Side-chain changes in a minibinder against a phage head-tail connector protein

A lone histidine, able both to form hydrogen bonds and to offer a flat ring for packing, sat beside a leucine-rich surface on the target, a phage gp6-like head-tail connector protein. The binder was a 92-residue minibinder that faced this site with two helices. Every structure and outcome described here was computed, and none was measured in a laboratory.

Target sequence: MNAIPTDQGMQHLRADDDDRDYVELLLSAAEDSAAQFMNRRFYADPDLLGEAVLDGTAGVDPIVINPSVRAACLLILGSLYSNREDVVVGAGSTELPLGSRSLLTPYRIGMGV

Starting binder sequence: SHYYKKGRKLSGLPKVSFEMMEEILQVALEMIEYEYPGVELSVDVEYDEDEGEYDLEIEGEAEESVSKASLIALVDEAIEVIENFAQIANAN

Predicted complex (target, then binder):
Amino acid sequence: MNAIPTDQGMQHLRADDDDRDYVELLLSAAEDSAAQFMNRRFYADPDLLGEAVLDGTAGVDPIVINPSVRAACLLILGSLYSNREDVVVGAGSTELPLGSRSLLTPYRIGMGV
Amino acid sequence: SHYYKKGRKLSGLPKVSFEMMEEILQVALEMIEYEYPGVELSVDVEYDEDEGEYDLEIEGEAEESVSKASLIALVDEAIEVIENFAQIANAN
Repeated sequence: MNAIPTDQGMQHLRADDDDRDYVELLLSAAEDSAAQFMNRRFYADPDLLGEAVLDGTAGVDPIVINPSVRAACLLILGSLYSNREDVVVGAGSTELPLGSRSLLTPYRIGMGV
Repeated sequence: SHYYKKGRKLSGLPKVSFEMMEEILQVALEMIEYEYPGVELSVDVEYDEDEGEYDLEIEGEAEESVSKASLIALVDEAIEVIENFAQIANAN
């Protein structure tokens, strides 16, 4: 389950409703890319974060999504959506939009590894 | 429809990629639009080389069902939000 509502992604992209399932998939990929860049997981709210901690799936220093992480994910989503004809699945995780990197960098952990 | 615009000057920030700044600030405004149906917000970003500051202009347009007073309050709130995001964009 994505932390960002699919409707928010649809509005950001101004996508046709026919693309809803595709947008949901790309949003999941965008959230995964942001999480990988930060080296931490994030969740929609404190209750979901707490459940993930109890399940042992939250990893180190999980956070609740904030405006910067949300904006970064929407930018990544836009990049994935605009590049769908040329997309190599999984390739976007190494070349985030510059704006997304700026928004995510303050929340990044494990920089010395 | 209702219309309102307001400018803000931001000093003390280094000049960064103009396109990156606009992109980040526009997404921040879209996040506000998501919470307020019937309102469209946009930002125009210019850098004043002589003064060493950004000139931001936020424009808001609202459907008749949204009062002019509500639009004005929202644009004022949006200015504070985009100031915060502009600082993030300049922090690296």

On the binder's first helix, M20, E23 and I24 lay against the target surface formed by L75, L98, G99 and L103. V27 and M31 together covered target P67, R70, A71, L74 and L75, E30 hydrogen-bonded to target H12, and Y34 rested on target D7, Q8 and Q11. From the second helix, F85 met target P67, A71 and L103, and I88 also met L103. Each variant was made from, and compared with, the best design so far, called the incumbent. Changes always refer to binder positions.

Changing E to L at position 33 greatly reduced predicted binding. The glutamate, on the first helix, had only grazed target Q11, and the leucine made no lasting contact. So small a loss did not explain the result, although a hydrophobic group may have been ill suited to this polar edge.

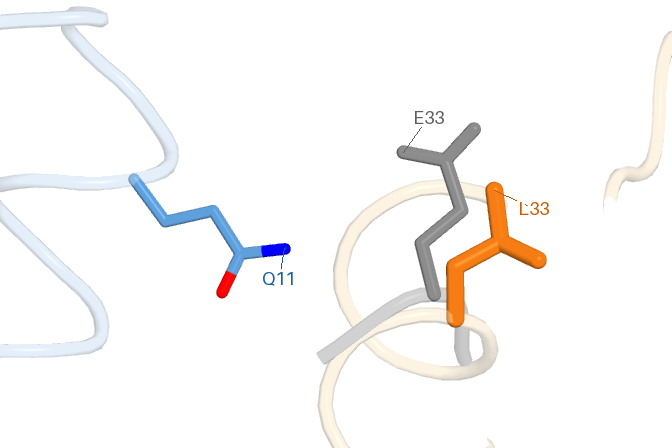
E to L at position 33 beside target Q11, with the old side chain gray, the new one orange and the target residue blue. Dashes in these pictures mark polar contacts in a single prediction; the text counts only contacts that most of the models share.

With E to T at position 33, predicted binding was essentially unchanged. Threonine brushed target Q11 as glutamate had, suggesting that a small polar residue could stand in for the charged one.

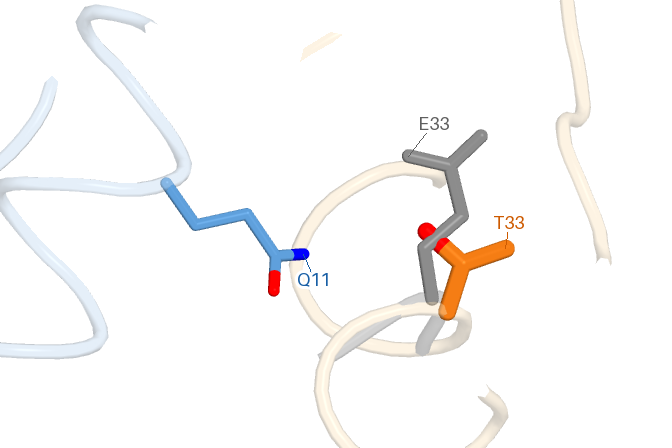
E to T at position 33, with target Q11.

The combination of M to G at position 20, M to L at position 31 and F to P at position 85 was predicted to be severely damaging. The original residues had all packed on the target's largely nonpolar surface, and the variant could not be placed reliably. Glycine and proline both remove bulk and tend to destabilize helices, but no single change could be blamed.

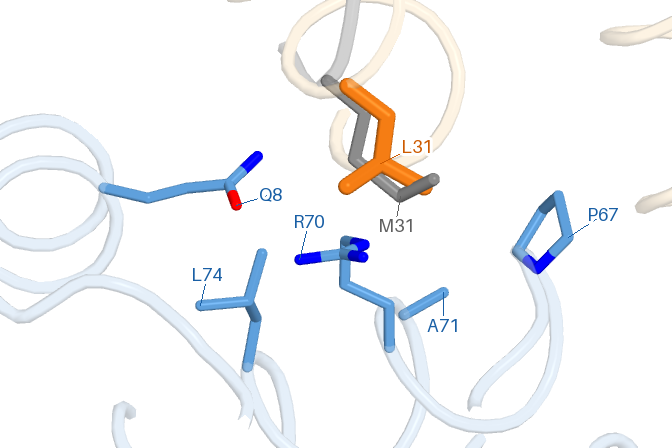
M to L at position 31, with target Q8, P67, R70, A71 and L74.

Predicted binding was reduced by E to M at position 23, Y to F at position 34 and I to L at position 88, made together. F34 kept the tyrosine's packing partners, but M23 only skimmed target L75, and L88 exchanged packing on target L103 for faint contact with S68 and S102. Looser packing was a plausible cause, though the missing tyrosine hydroxyl could also have mattered.

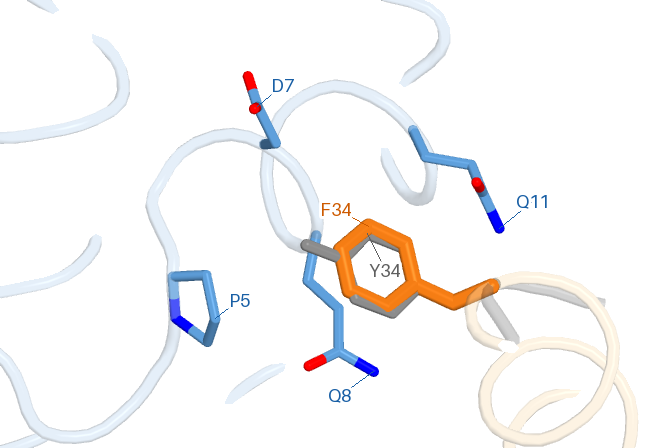
Y to F at position 34, with target P5, D7, Q8 and Q11.

A variant carrying Y to V at position 34, I to Y at position 88 and N to T at position 92 had sharply reduced predicted binding. No dependable bound arrangement emerged. Shrinking the side chain over target Q8 while enlarging the one against target L103 may have spoiled the fit, and the part played by position 92, at the chain's end, was unresolved.

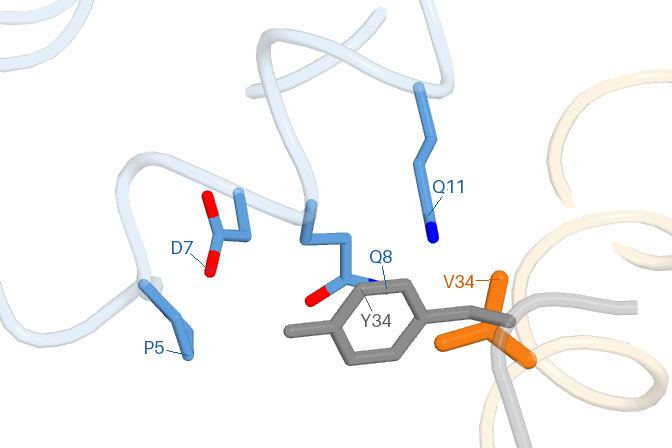
Y to V at position 34, with target P5, D7, Q8 and Q11.

Together, E to G at position 23, I to L at position 24 and E to D at position 30 improved predicted binding, and this variant became the incumbent. G23 scarcely reached target L75, and L24 kept target L103 but lost G99. The shorter D30 retained the hydrogen bond to target H12, packed against it and formed a salt bridge with target R14. Binder V27 also gained packing on H12, and binder E33 paired with R14. These gains plausibly outweighed the lost packing, although the three changes were not separated.

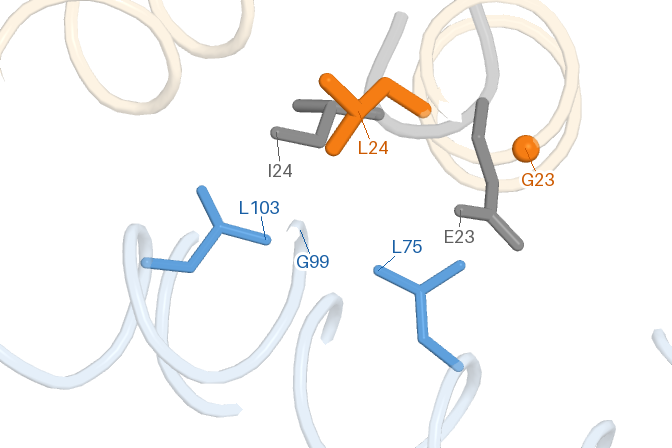
I to L at position 24 and E to G at position 23, with target L75, G99 and L103.

Changing V to L at position 81 was predicted to be advantageous and was carried forward. On the second helix, valine had made no persistent contact, whereas the longer leucine just reached target P67. That touch was a thin explanation, and leucine's greater preference for helices may have contributed.

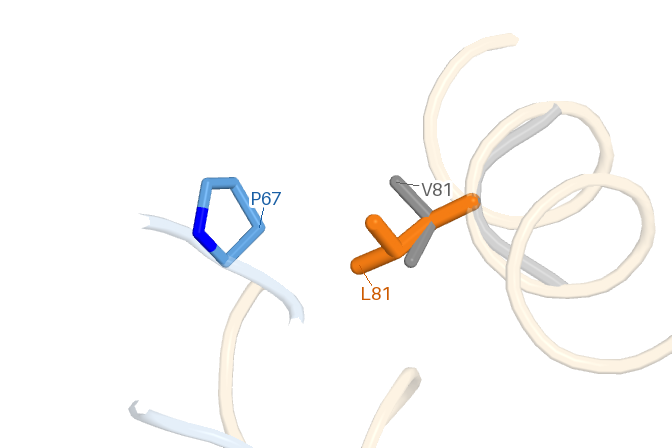
V to L at position 81, with target P67.

After Y to M at position 34, predicted binding was greatly reduced. Methionine still lay against target D7, Q8 and Q11, so the contacts did not account for the drop. Perhaps a flexible chain could not replace a broad, rigid ring with a polar tip.

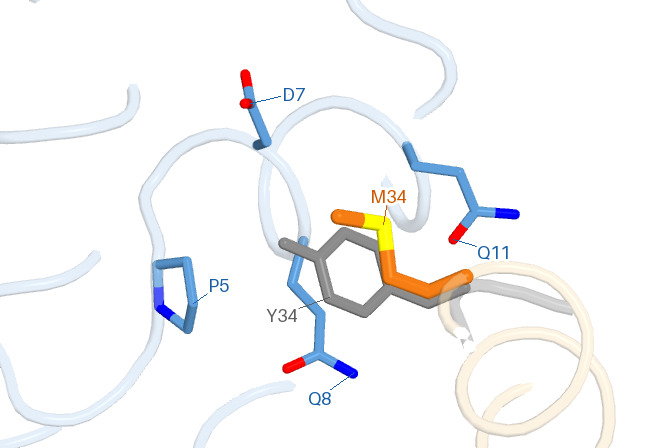
Y to M at position 34, with target P5, D7, Q8 and Q11.

Changing L to A at position 25 improved predicted binding and gave a new incumbent. Neither residue at this first-helix position held any steady contact with the target. Binder D30 regained packing on target H12, which had lapsed in the previous incumbent, so the benefit may have come indirectly from how the helix settled.

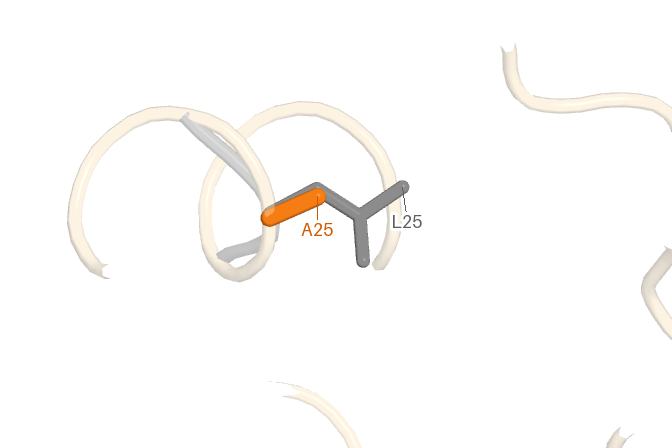
L to A at position 25, with no target residue near enough to be drawn.

A to I at position 89 was predicted to be tolerated, and the incumbent stayed. Alanine, on the second helix, had only brushed target S102, while isoleucine packed against G99, S102 and L103. However, binder M20 lost target G99 and binder L24 lost target L103, so the added bulk apparently traded old contacts for new.

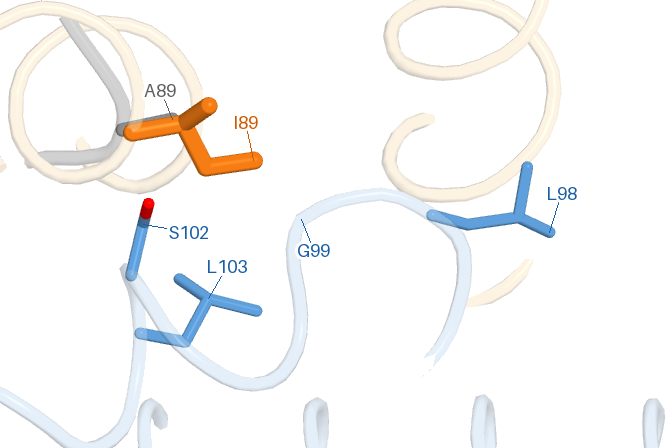
A to I at position 89, with target L98, G99, S102 and L103.

N to Q at position 92 left predicted binding about the same and was not kept. Both amides lay on target S102, T105 and P106, and the extra length reached nothing new.

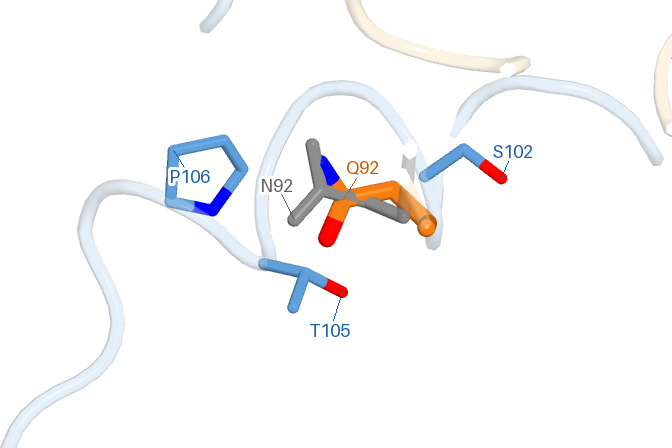
N to Q at position 92, with target S102, T105 and P106.

Combining Q to E at position 26, L to A at position 74 and N to Q at position 92 also left predicted binding essentially unchanged. Position 26 gave up a marginal touch on target R14, binder position 74 remained outside the interface, and Q92 kept the asparagine's partners. The added negative charge formed no salt bridge with the target.

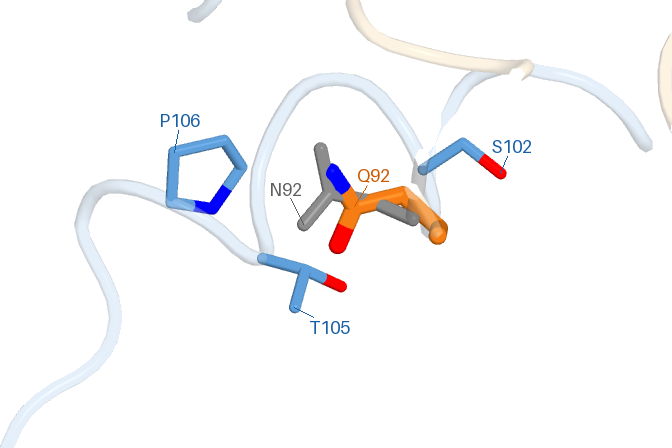
N to Q at position 92 in the combined variant, with target S102, T105 and P106.

V to E at position 27, M to L at position 31 and L to I at position 81 were jointly predicted to be highly damaging. The variant had no trustworthy placement on the target. V27 had nestled among target H12, A71, L74 and L75, where burying a charge would probably be costly. The leucine at position 31 also remained suspect, since both variants containing it fared badly, but it was never tried alone.

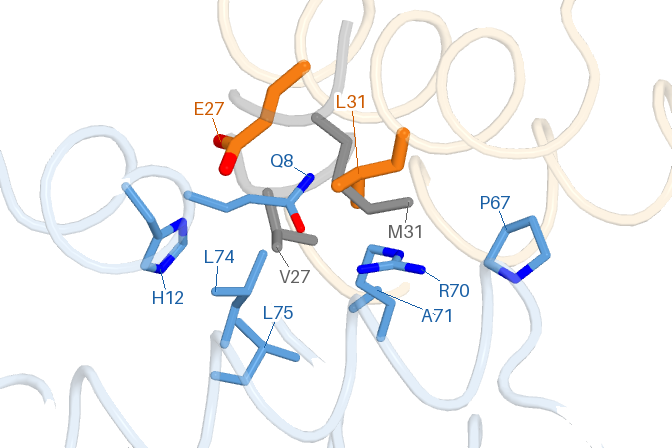
M to L at position 31 and V to E at position 27, with target H12, P67, R70, A71, L74 and L75 among the residues drawn.

On its own, Y to V at position 34 reduced predicted binding. The incumbent's tyrosine spread across target P5, D7, Q8 and Q11, whereas valine reached only Q8. Methionine had reached further yet cost an earlier incumbent more, which suggested that the ring's shape mattered beyond simple reach.

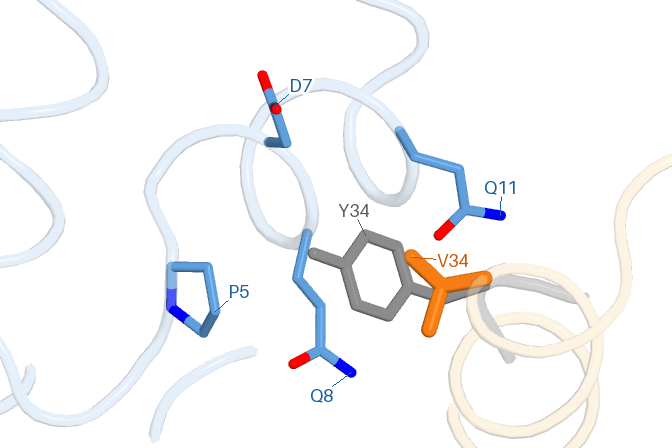
Y to V at position 34 as a single change, with target P5, D7, Q8 and Q11.

Predicted binding held steady with E to Q at position 33, and the incumbent was retained. Glutamate's hydrogen bond to target Q11 and salt bridge with R14 faded to light touches, and binder Y34 lost its packing on Q11. As with threonine earlier, a neutral polar residue seemed sufficient here.

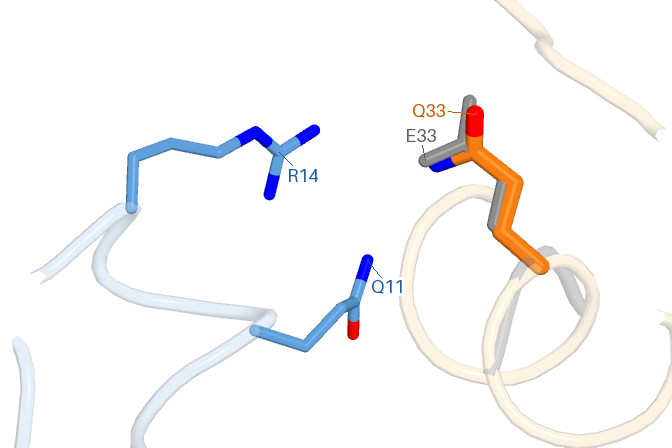
E to Q at position 33, with target Q11 and R14.

M to S at position 31 was predicted to be damaging. Methionine had filled the space among target P67, R70, A71 and L74, while serine merely grazed Q8 and L74. The small polar side chain probably left this largely hydrophobic patch uncovered.

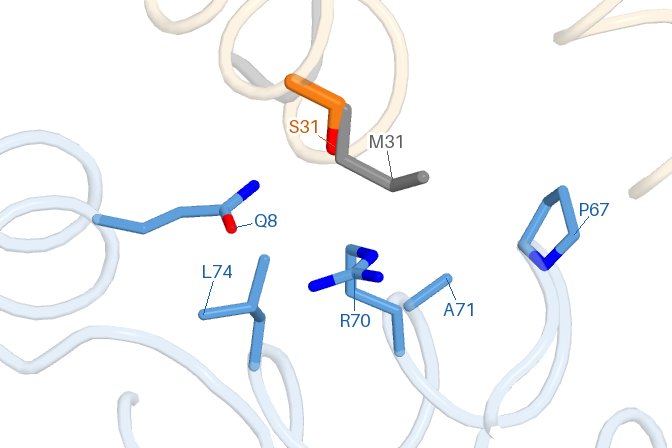
M to S at position 31, with target Q8, P67, R70, A71 and L74.

Changing D to Q at position 30 reduced predicted binding. Glutamine preserved both the hydrogen bond and the packing with target H12 but lost the salt bridge to R14. This pointed to negative charge being more valuable at position 30 than at position 33, although glutamine's greater length may also have counted.

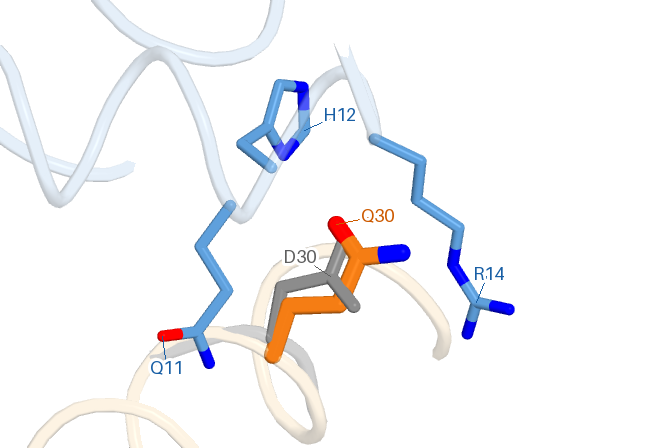
D to Q at position 30, with target Q11, H12 and R14.

With D to Y at position 30, Y to V at position 34 and I to Y at position 88, predicted binding was drastically reduced, and the bound geometry was too uncertain to read. The variant lacked both the aspartate that paired with target R14 and the ring at position 34. A tyrosine may also have been too bulky where I88 had fitted against target L103 and P106, but that change was never isolated.

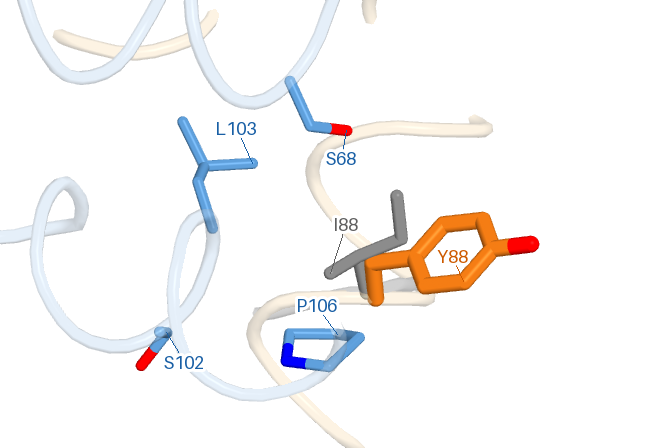
I to Y at position 88, with the variant laid onto the earlier design's pose beside target S68, S102, L103 and P106.

The best design overall was the incumbent established by L to A at position 25. It differed from the start by G23, L24, A25, D30 and L81, its predicted binding was greatly improved, and its interface was modelled with confidence.

Final binder sequence: SHYYKKGRKLSGLPKVSFEMMEGLAQVALDMIEYEYPGVELSVDVEYDEDEGEYDLEIEGEAEESVSKASLIALVDEAIELIENFAQIANAN

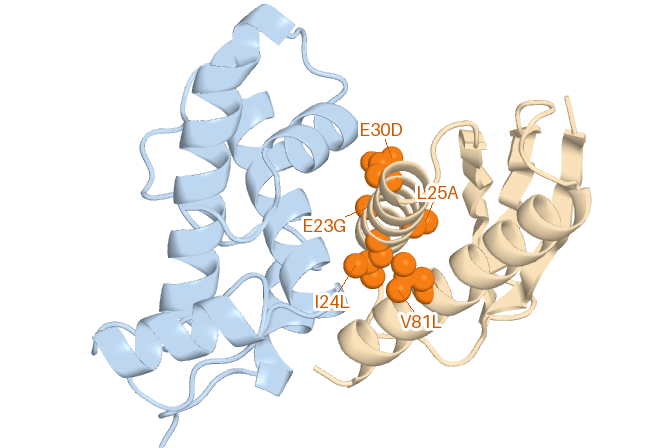
The whole final complex, with the target pale blue, the binder pale orange and the side chains that differ from the start as orange spheres.

The predictions favored a binder with a hydrophobic center: V27 and a long M31 over the target helix bearing A71 and L74, supported by L24, F85 and I88 around target L103 and by M20 at target L98 and G99. Of these, only M31 was changed alone. At the polar edge, they favored aspartate at position 30 for target H12 and R14, tyrosine at position 34 across target P5, D7, Q8 and Q11, and a polar residue, not necessarily charged, at position 33. Alanine at position 25 and leucine at position 81 helped with little or no direct contact, while positions 89 and 92 allowed some latitude. The predictions disfavored leucine at position 33, serine at position 31, glutamine at position 30 and loss of the ring at position 34. Less certainly, because the evidence came from combined changes, they argued against a charge at position 27, tyrosine at position 88, and helix-weakening residues at positions 20 and 85.